The surface that the binder covered was a short helix and a neighbouring strand, where serines, alanines and a tyrosine lay among several arginines. It belonged to our target, a helix-turn-helix domain-containing protein from Actinomycetes.

The target sequence was: MDASPTTEQRAYASPQRHAPTLAEIRGWPATVDVPAAALALGLSRSHAYALARAGQFPAQVLIAGGRMRVITASLLELLSCGPERPASGHIGGVA

We started from this 75-residue minibinder: SPMTQRIIRELHAMIDAVDEKYGLDESEMFQLTDIIIAIDRADKKGESPEVIIELIILALKTIKEITERKRAAQQ

Here is the predicted structure of the unmutated complex.
């Protein structure tokens, strides 16, 4: 009884074509690419990239070596808790 | 302005269509989205219609150039 020939390599080979559930997002790696985050937030790919590039992405973005990654925990925080609390924590460094 | 924001939405739709058909890499995506960011900033700053139109023309030309390059690469 085998699950699949190459399950460990293909778990995320296909791009996400539908919005993931919170349970699915909890199973994601610590960071995901912008397209995956876009699906989670209901944004088109180009709009998500534009927001990330402008520093306006709703979740936390890392930029390293010209690559953009979205912190999965920040997606979960955003999608699970809602935006009711004041955003005062890191404002001191805002340009 | 509502008109400029509608045009920005249309530009996003065009970029997404090119990406769907040809697959844009992150460099190409940033090249295009940087222009959209410039349009949005110009709109928010109240720049003249001439400035905004020039940026829109640049966006359209850049979309065309990337599309042609991607199409040629698939030959």
């Amino acid at each position: 009884m085998d699950a699949s020939p190459t399950t460990e390599q293909r778990a995320y080979a296909s791009p996400q074509r539908h919005a993931p559930t919170l349970a699915e997002i909890r199973g994601w790696p610590a960071t995901v690419d912008v397209p995956a985050a876009a699906l989670a937030l209901g944004l088109s790919r180009s709009h998500a990239y534009a927001l990330a590039r402008a520093g306006q992405f709703p979740a936390q973005v890392l930029i390293a070596g010209g690559r953009m990654r979205v912190i999965t925990a920040s997606l979960l925080e955003l999608l699970s808790c809602g935006p009711e609390r004041p955003a005062s924590g890191h404002i001191g460094g805002v340009a | 302005s509502p008109m400029t924001q509608r045009i920005i939405r249309e530009l996003h739709a065009m970029i997404d269509a090119v990406d769907e058909k040809y697959g844009l890499d992150e460099s190409e995506m940033f090249q295009l989205t940087d222009i959209i960011i410039a349009i949005d900033r110009a709109d928010k700053k109240g720049e003249s219609p001439e400035v905004i139109i020039e940026l829109i023309i640049l966006a359209l030309k850049t979309i065309k150039e990337i599309t042609e390059r991607k199409r040629a690469a698939q030959q």

All the structures and binding outcomes here were computed, and none was measured in an experiment.

In the starting design, our first baseline, the binder's first helix set His12, Ile15 and Asp16 around target Ser46. Its second helix ran across target Tyr49, Ala50, Arg53 and Ala54.

The first trial, I15W/F30W, reduced predicted binding. On the binder's first helix, Trp15 rested against target Ser46 as isoleucine had. On the second, Trp30 kept target Arg53 and Met68 but left Tyr49, while binder Met29 and Thr33 came away from Ser46. The bulky rings may have disturbed the fit, though neither could be blamed alone.

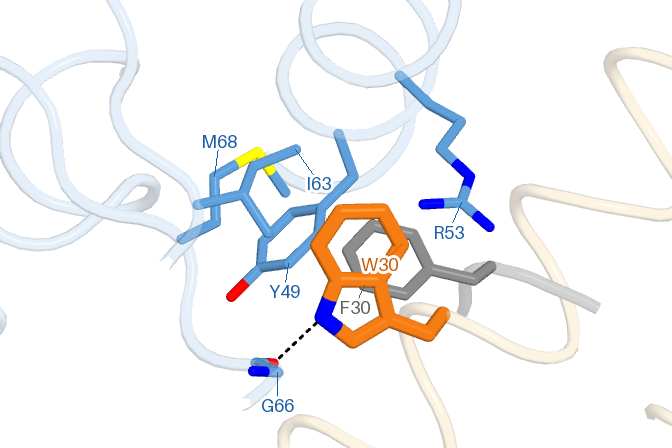
F30W is shown with target Tyr49, Arg53 and Met68, with the old side chain gray, the new one orange and target residues blue. These views use one predicted model apiece and draw its polar contacts as dashes; the description keeps to bonds found in a majority of the models.

With F30Q/K44L, predicted affinity fell. Binder Gln30 stayed against target Arg53 and Met68, gave up Tyr49 and hydrogen-bonded to the backbone of Gly66. Binder position 44, further along the second helix, made no lasting contact either way. A polar amide perhaps suited the methionine patch poorly, but the two substitutions were not separated.

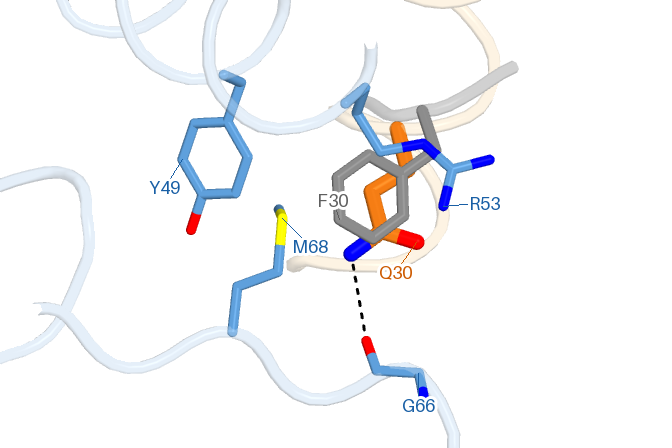
F30Q is shown near target Tyr49, Arg53, Gly66 and Met68.

S27D was predicted to be neutral. Neither serine nor aspartate at this second-helix position engaged the target consistently, and the baseline stayed as it was.

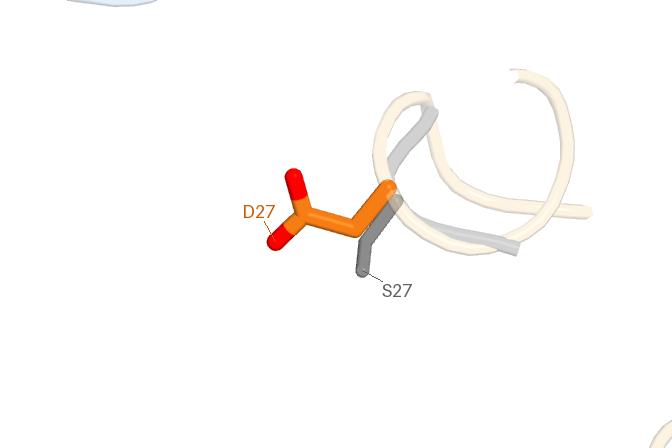
S27D appears with no target residue near enough to draw.

E26D was expected to give a weaker binder. Binder Glu26, on the second helix, had both hydrogen-bonded to target Tyr49 and lain against it. Aspartate, one methylene shorter, kept only the hydrogen bond, which suggested that reach mattered here.

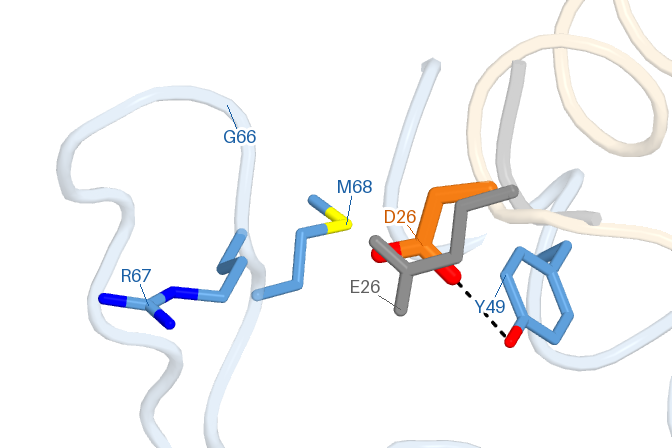
E26D is shown beside target Tyr49, Arg67 and Met68.

I37V improved predicted binding and became the baseline. On the binder's second helix, Val37 still covered target Ala50 and Ala54 but no longer touched Arg53. Binder Asp34 also stopped pressing on that arginine while keeping its salt bridge. One reading was that the smaller side chain left the arginine more room.

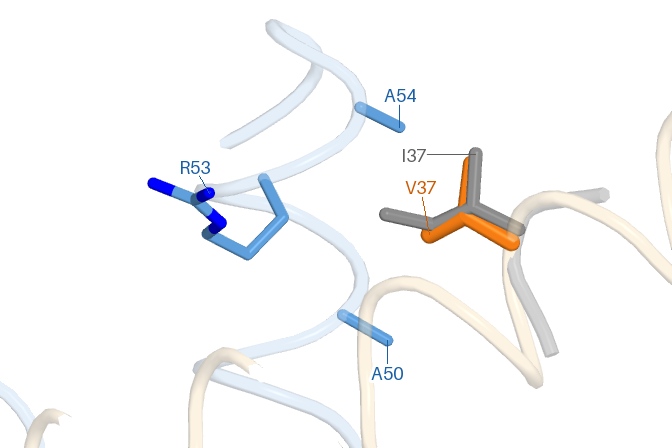
I37V is shown with target Ala50, Arg53 and Ala54.

Next came R6P/F30K, and predicted affinity fell sharply. Binder Lys30 lost the phenylalanine's contacts with target Tyr49 and Met68 and put a positive charge beside Arg53. Binder position 6 had no stable contact before or after, but proline lacks the backbone hydrogen that helices rely on. Charge repulsion, a disturbed first helix or both could have been responsible.

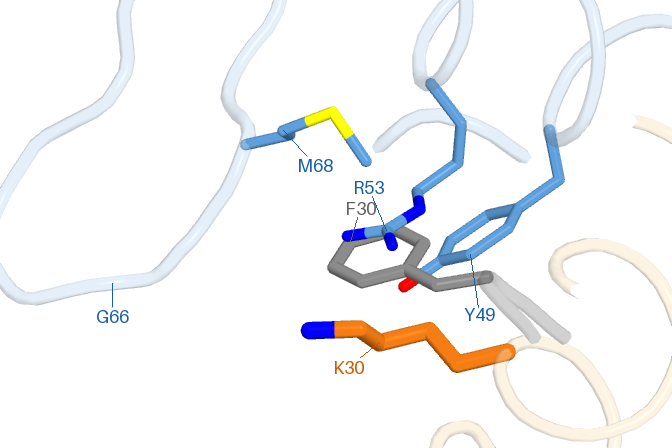
F30K is shown near target Tyr49, Arg53 and Met68.

H12Y was predicted to be strongly deleterious. Binder Tyr12 stayed against target Ser46 and His47 and even reached Ala50, but the histidine's side-chain hydrogen bond to Ser46 disappeared. Binder Thr33 and Val37 also lost touch with target Tyr49 and Ala54, respectively. The longer ring seemed to sacrifice a polar contact and displace the second helix.

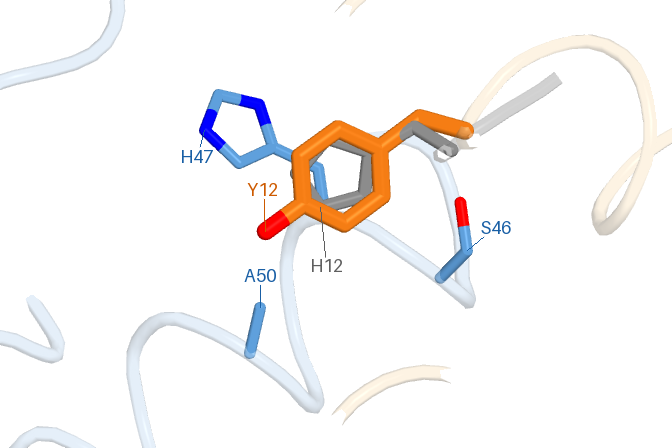
H12Y is shown with target Ser46, His47 and Ala50.

Predicted binding was reduced by D16N. Binder Asn16 reproduced the aspartate's hydrogen bonds to target Ser44 and Ser46, and the backbone of binder Leu24 gained one to Arg45, so the contacts did not explain the result. Possibly the negative charge itself was useful beside the arginine at the start of the target helix.

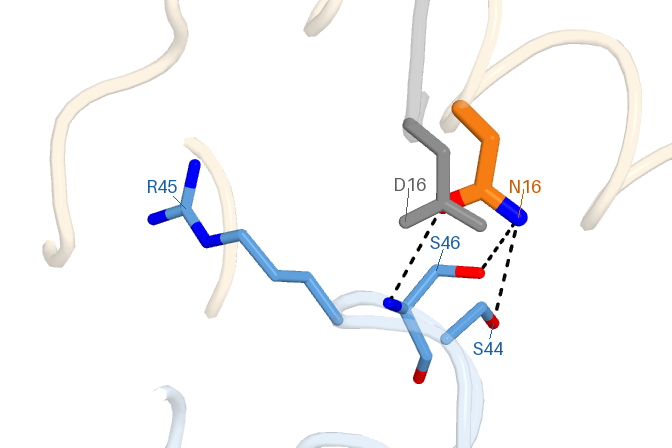
D16N is shown beside target Ser44, Arg45 and Ser46.

With S27D/F30I, predicted affinity rose, and both substitutions joined I37V in the baseline. Binder Ile30 held on to target Arg53 and Met68 without touching Tyr49, and binder Glu26 now leaned on target Arg67. Asp27 made no persistent contact and had been neutral alone on the earlier baseline. That pointed to isoleucine as the likelier contributor, perhaps because a compact hydrophobic group fitted this patch.

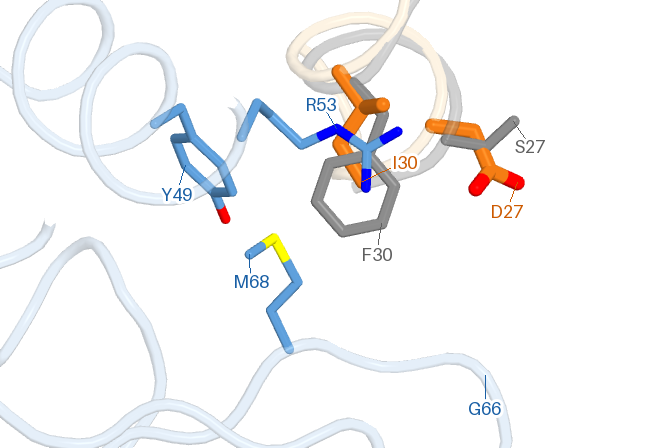
S27D/F30I is shown with target Tyr49, Arg53, Gly66 and Met68.

D34E was expected to make a much weaker binder. Binder Glu34 preserved the salt bridge to target Arg53 and added packing against it, but binder Glu26 lost its packing on target Arg67 and Met68. With the charge unchanged, the extra length had probably shifted the second helix relative to the target strand.

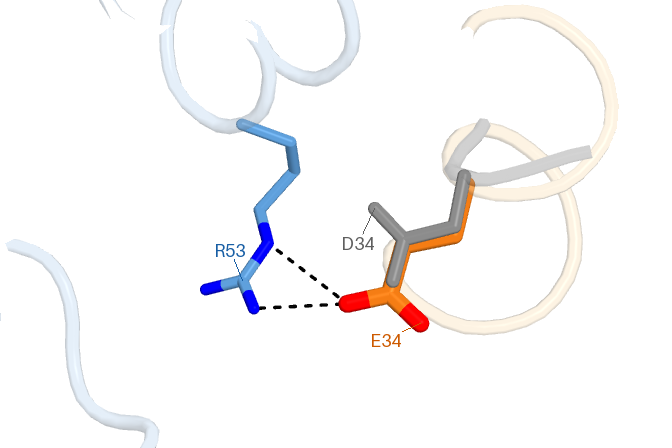
D34E is shown next to target Arg53.

T33Q lowered predicted affinity. Like threonine, binder Gln33 sat against target Ser46, Tyr49 and Ala50, and it added hydrogen bonds to Ser46. Meanwhile, binder Asp16 and the backbone of His12 each gave up a bond to that serine. The exchange alone did not settle the cause, though a long polar side chain may have fitted this close spot poorly.

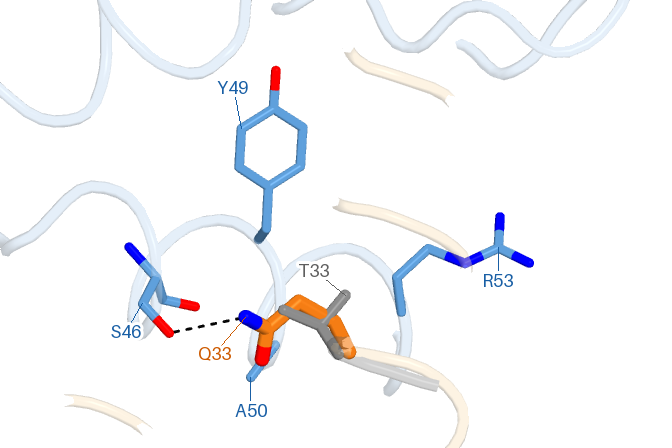
T33Q is shown near target Ser46, Tyr49 and Ala50, with the old binder laid onto the new pose.

The pair D19Y/D34N was predicted to be deleterious. On the binder's first helix, Tyr19 replaced a salt bridge to target Arg45 with packing on Arg45 and Pro35. On the second, Asn34 made only a hydrogen bond to target Arg53, where aspartate had paired charges. Losing the acids plausibly outweighed the gains, which included a salt bridge from binder Glu20 to target Arg17, but each substitution's share remained unknown.

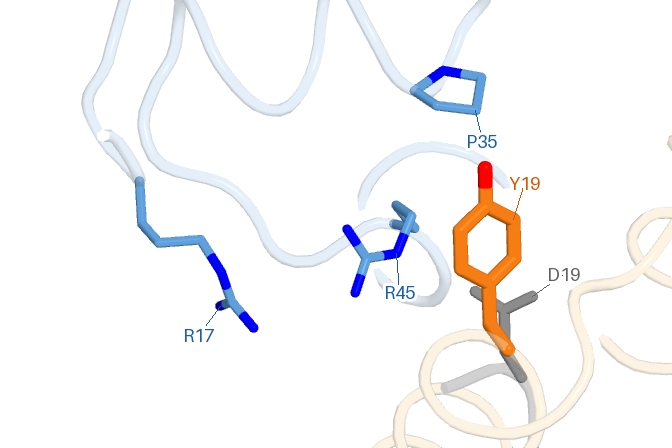
D19Y is shown among target Arg17, Pro35 and Arg45.

D34H greatly reduced predicted binding. Binder His34 offered target Arg53 a hydrogen bond in place of the salt bridge, and binder Glu26 came away from target Arg67 and Met68. As with glutamate, a larger residue here coincided with losses at the strand, suggesting that aspartate's small size counted.

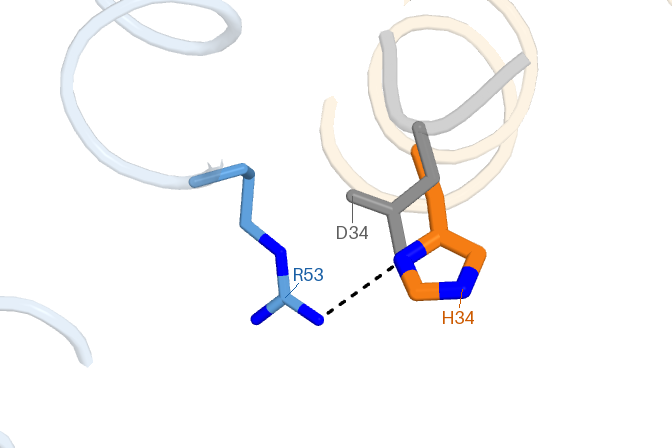
D34H is shown beside target Arg53.

I15L/L24F left predicted binding essentially unchanged and was not carried forward. Binder Leu15 met target Ser46 much as isoleucine had. Phe24, in the binder's loop, gained a hydrogen bond to target Arg45, but through its backbone, and the new ring found no regular partner on the target.

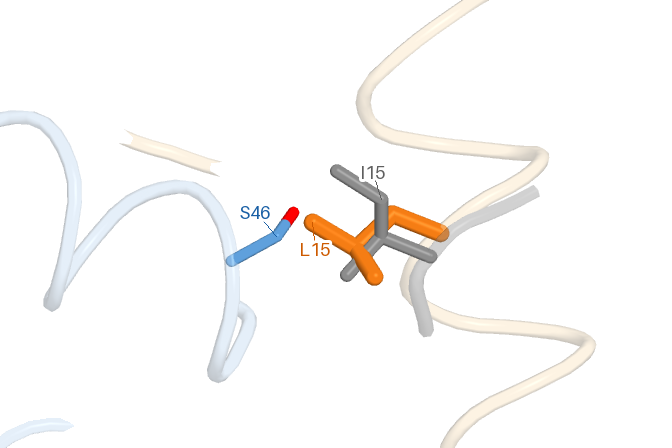
I15L is shown with target Ser46.

M29F was predicted to be beneficial and entered the baseline. On the second helix, binder Phe29 retained the methionine's contacts with target Ser46 and Tyr49 and extended to Arg45. The broad, rigid ring probably covered that surface better. The hydrogen bonds to Ser46 that had vanished with T33Q vanished here too, so they were apparently dispensable.

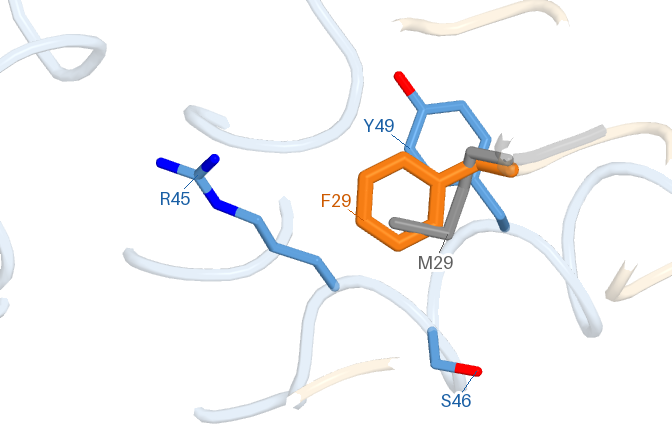
M29F is shown with target Arg45, Ser46 and Tyr49.

Predicted affinity fell with I15S. Binder Ile15 had rested on target Ser46, whereas serine only grazed it, and binder Glu26 lost its packing on target Met68. Serine was probably too small and polar to fill the space.

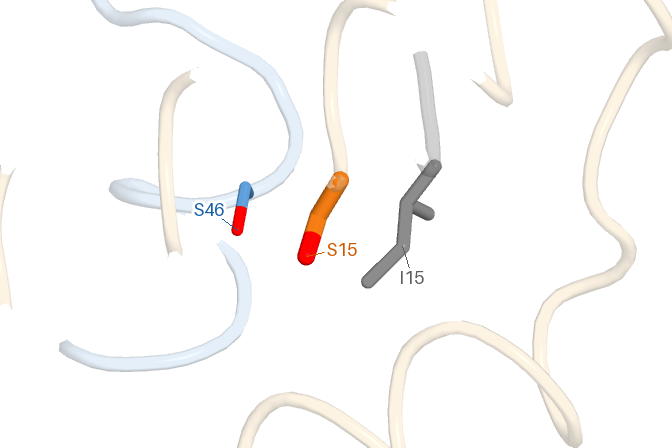
I15S is shown near target Ser46.

E26R/R41L was expected to be a far weaker binder. Binder Arg26 still lay against target Tyr49 and Arg67, but lost the hydrogen bond to Tyr49 and all contact with Met68, and it brought a positive charge close to Arg67. Further along the second helix, Leu41 lost the arginine's faint contact with target Ala54. Position 26 looked the likelier cause, although this trial did not isolate it.

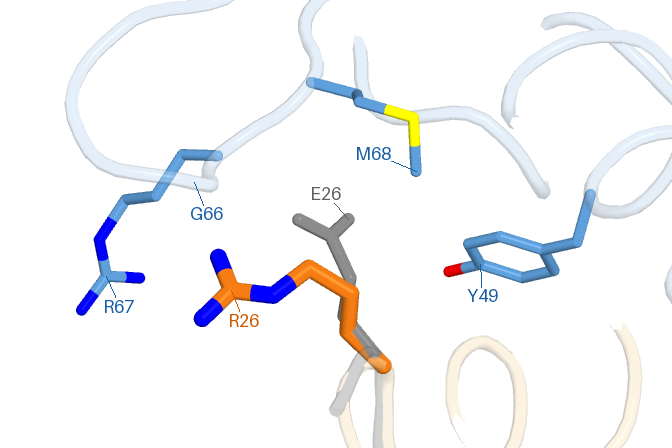
E26R is shown beside target Tyr49, Arg67 and Met68.

The best design overall carried S27D/M29F/F30I/I37V. Its predicted binding was much improved over the start, and its interface was modelled with confidence, now including a salt bridge from binder Asp27 to target Arg67.

Its sequence was: SPMTQRIIRELHAMIDAVDEKYGLDEDEFIQLTDIIVAIDRADKKGESPEVIIELIILALKTIKEITERKRAAQQ

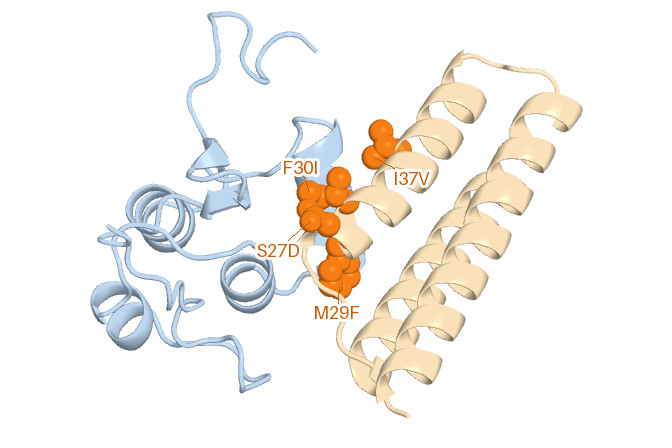
The final complex is shown with the target pale blue, the binder pale orange and the side chains changed from the start as orange spheres.

So what did this target want from a binder? Around target Ser44 and Ser46, the predictions favored hydrogen bonds from binder His12 and Asp16, supported by a medium-sized hydrophobic residue at 15. Facing the target's arginines, they favored acids of suitable length: Asp19 at Arg45, the short Asp34 at Arg53, and the longer Glu26 reaching Tyr49, Arg67 and Met68. Between these, they favored an aromatic ring at binder position 29 and compact side chains at 30, 33 and 37, namely isoleucine, threonine and valine.

The predictions argued against enlarging binder residues 12, 33 or 34, shortening 15 or 26, and neutralizing Asp16. On the evidence of paired substitutions, they also discouraged removing the acid at 19 or placing positive charges at 26 and 30, next to the target's own arginines.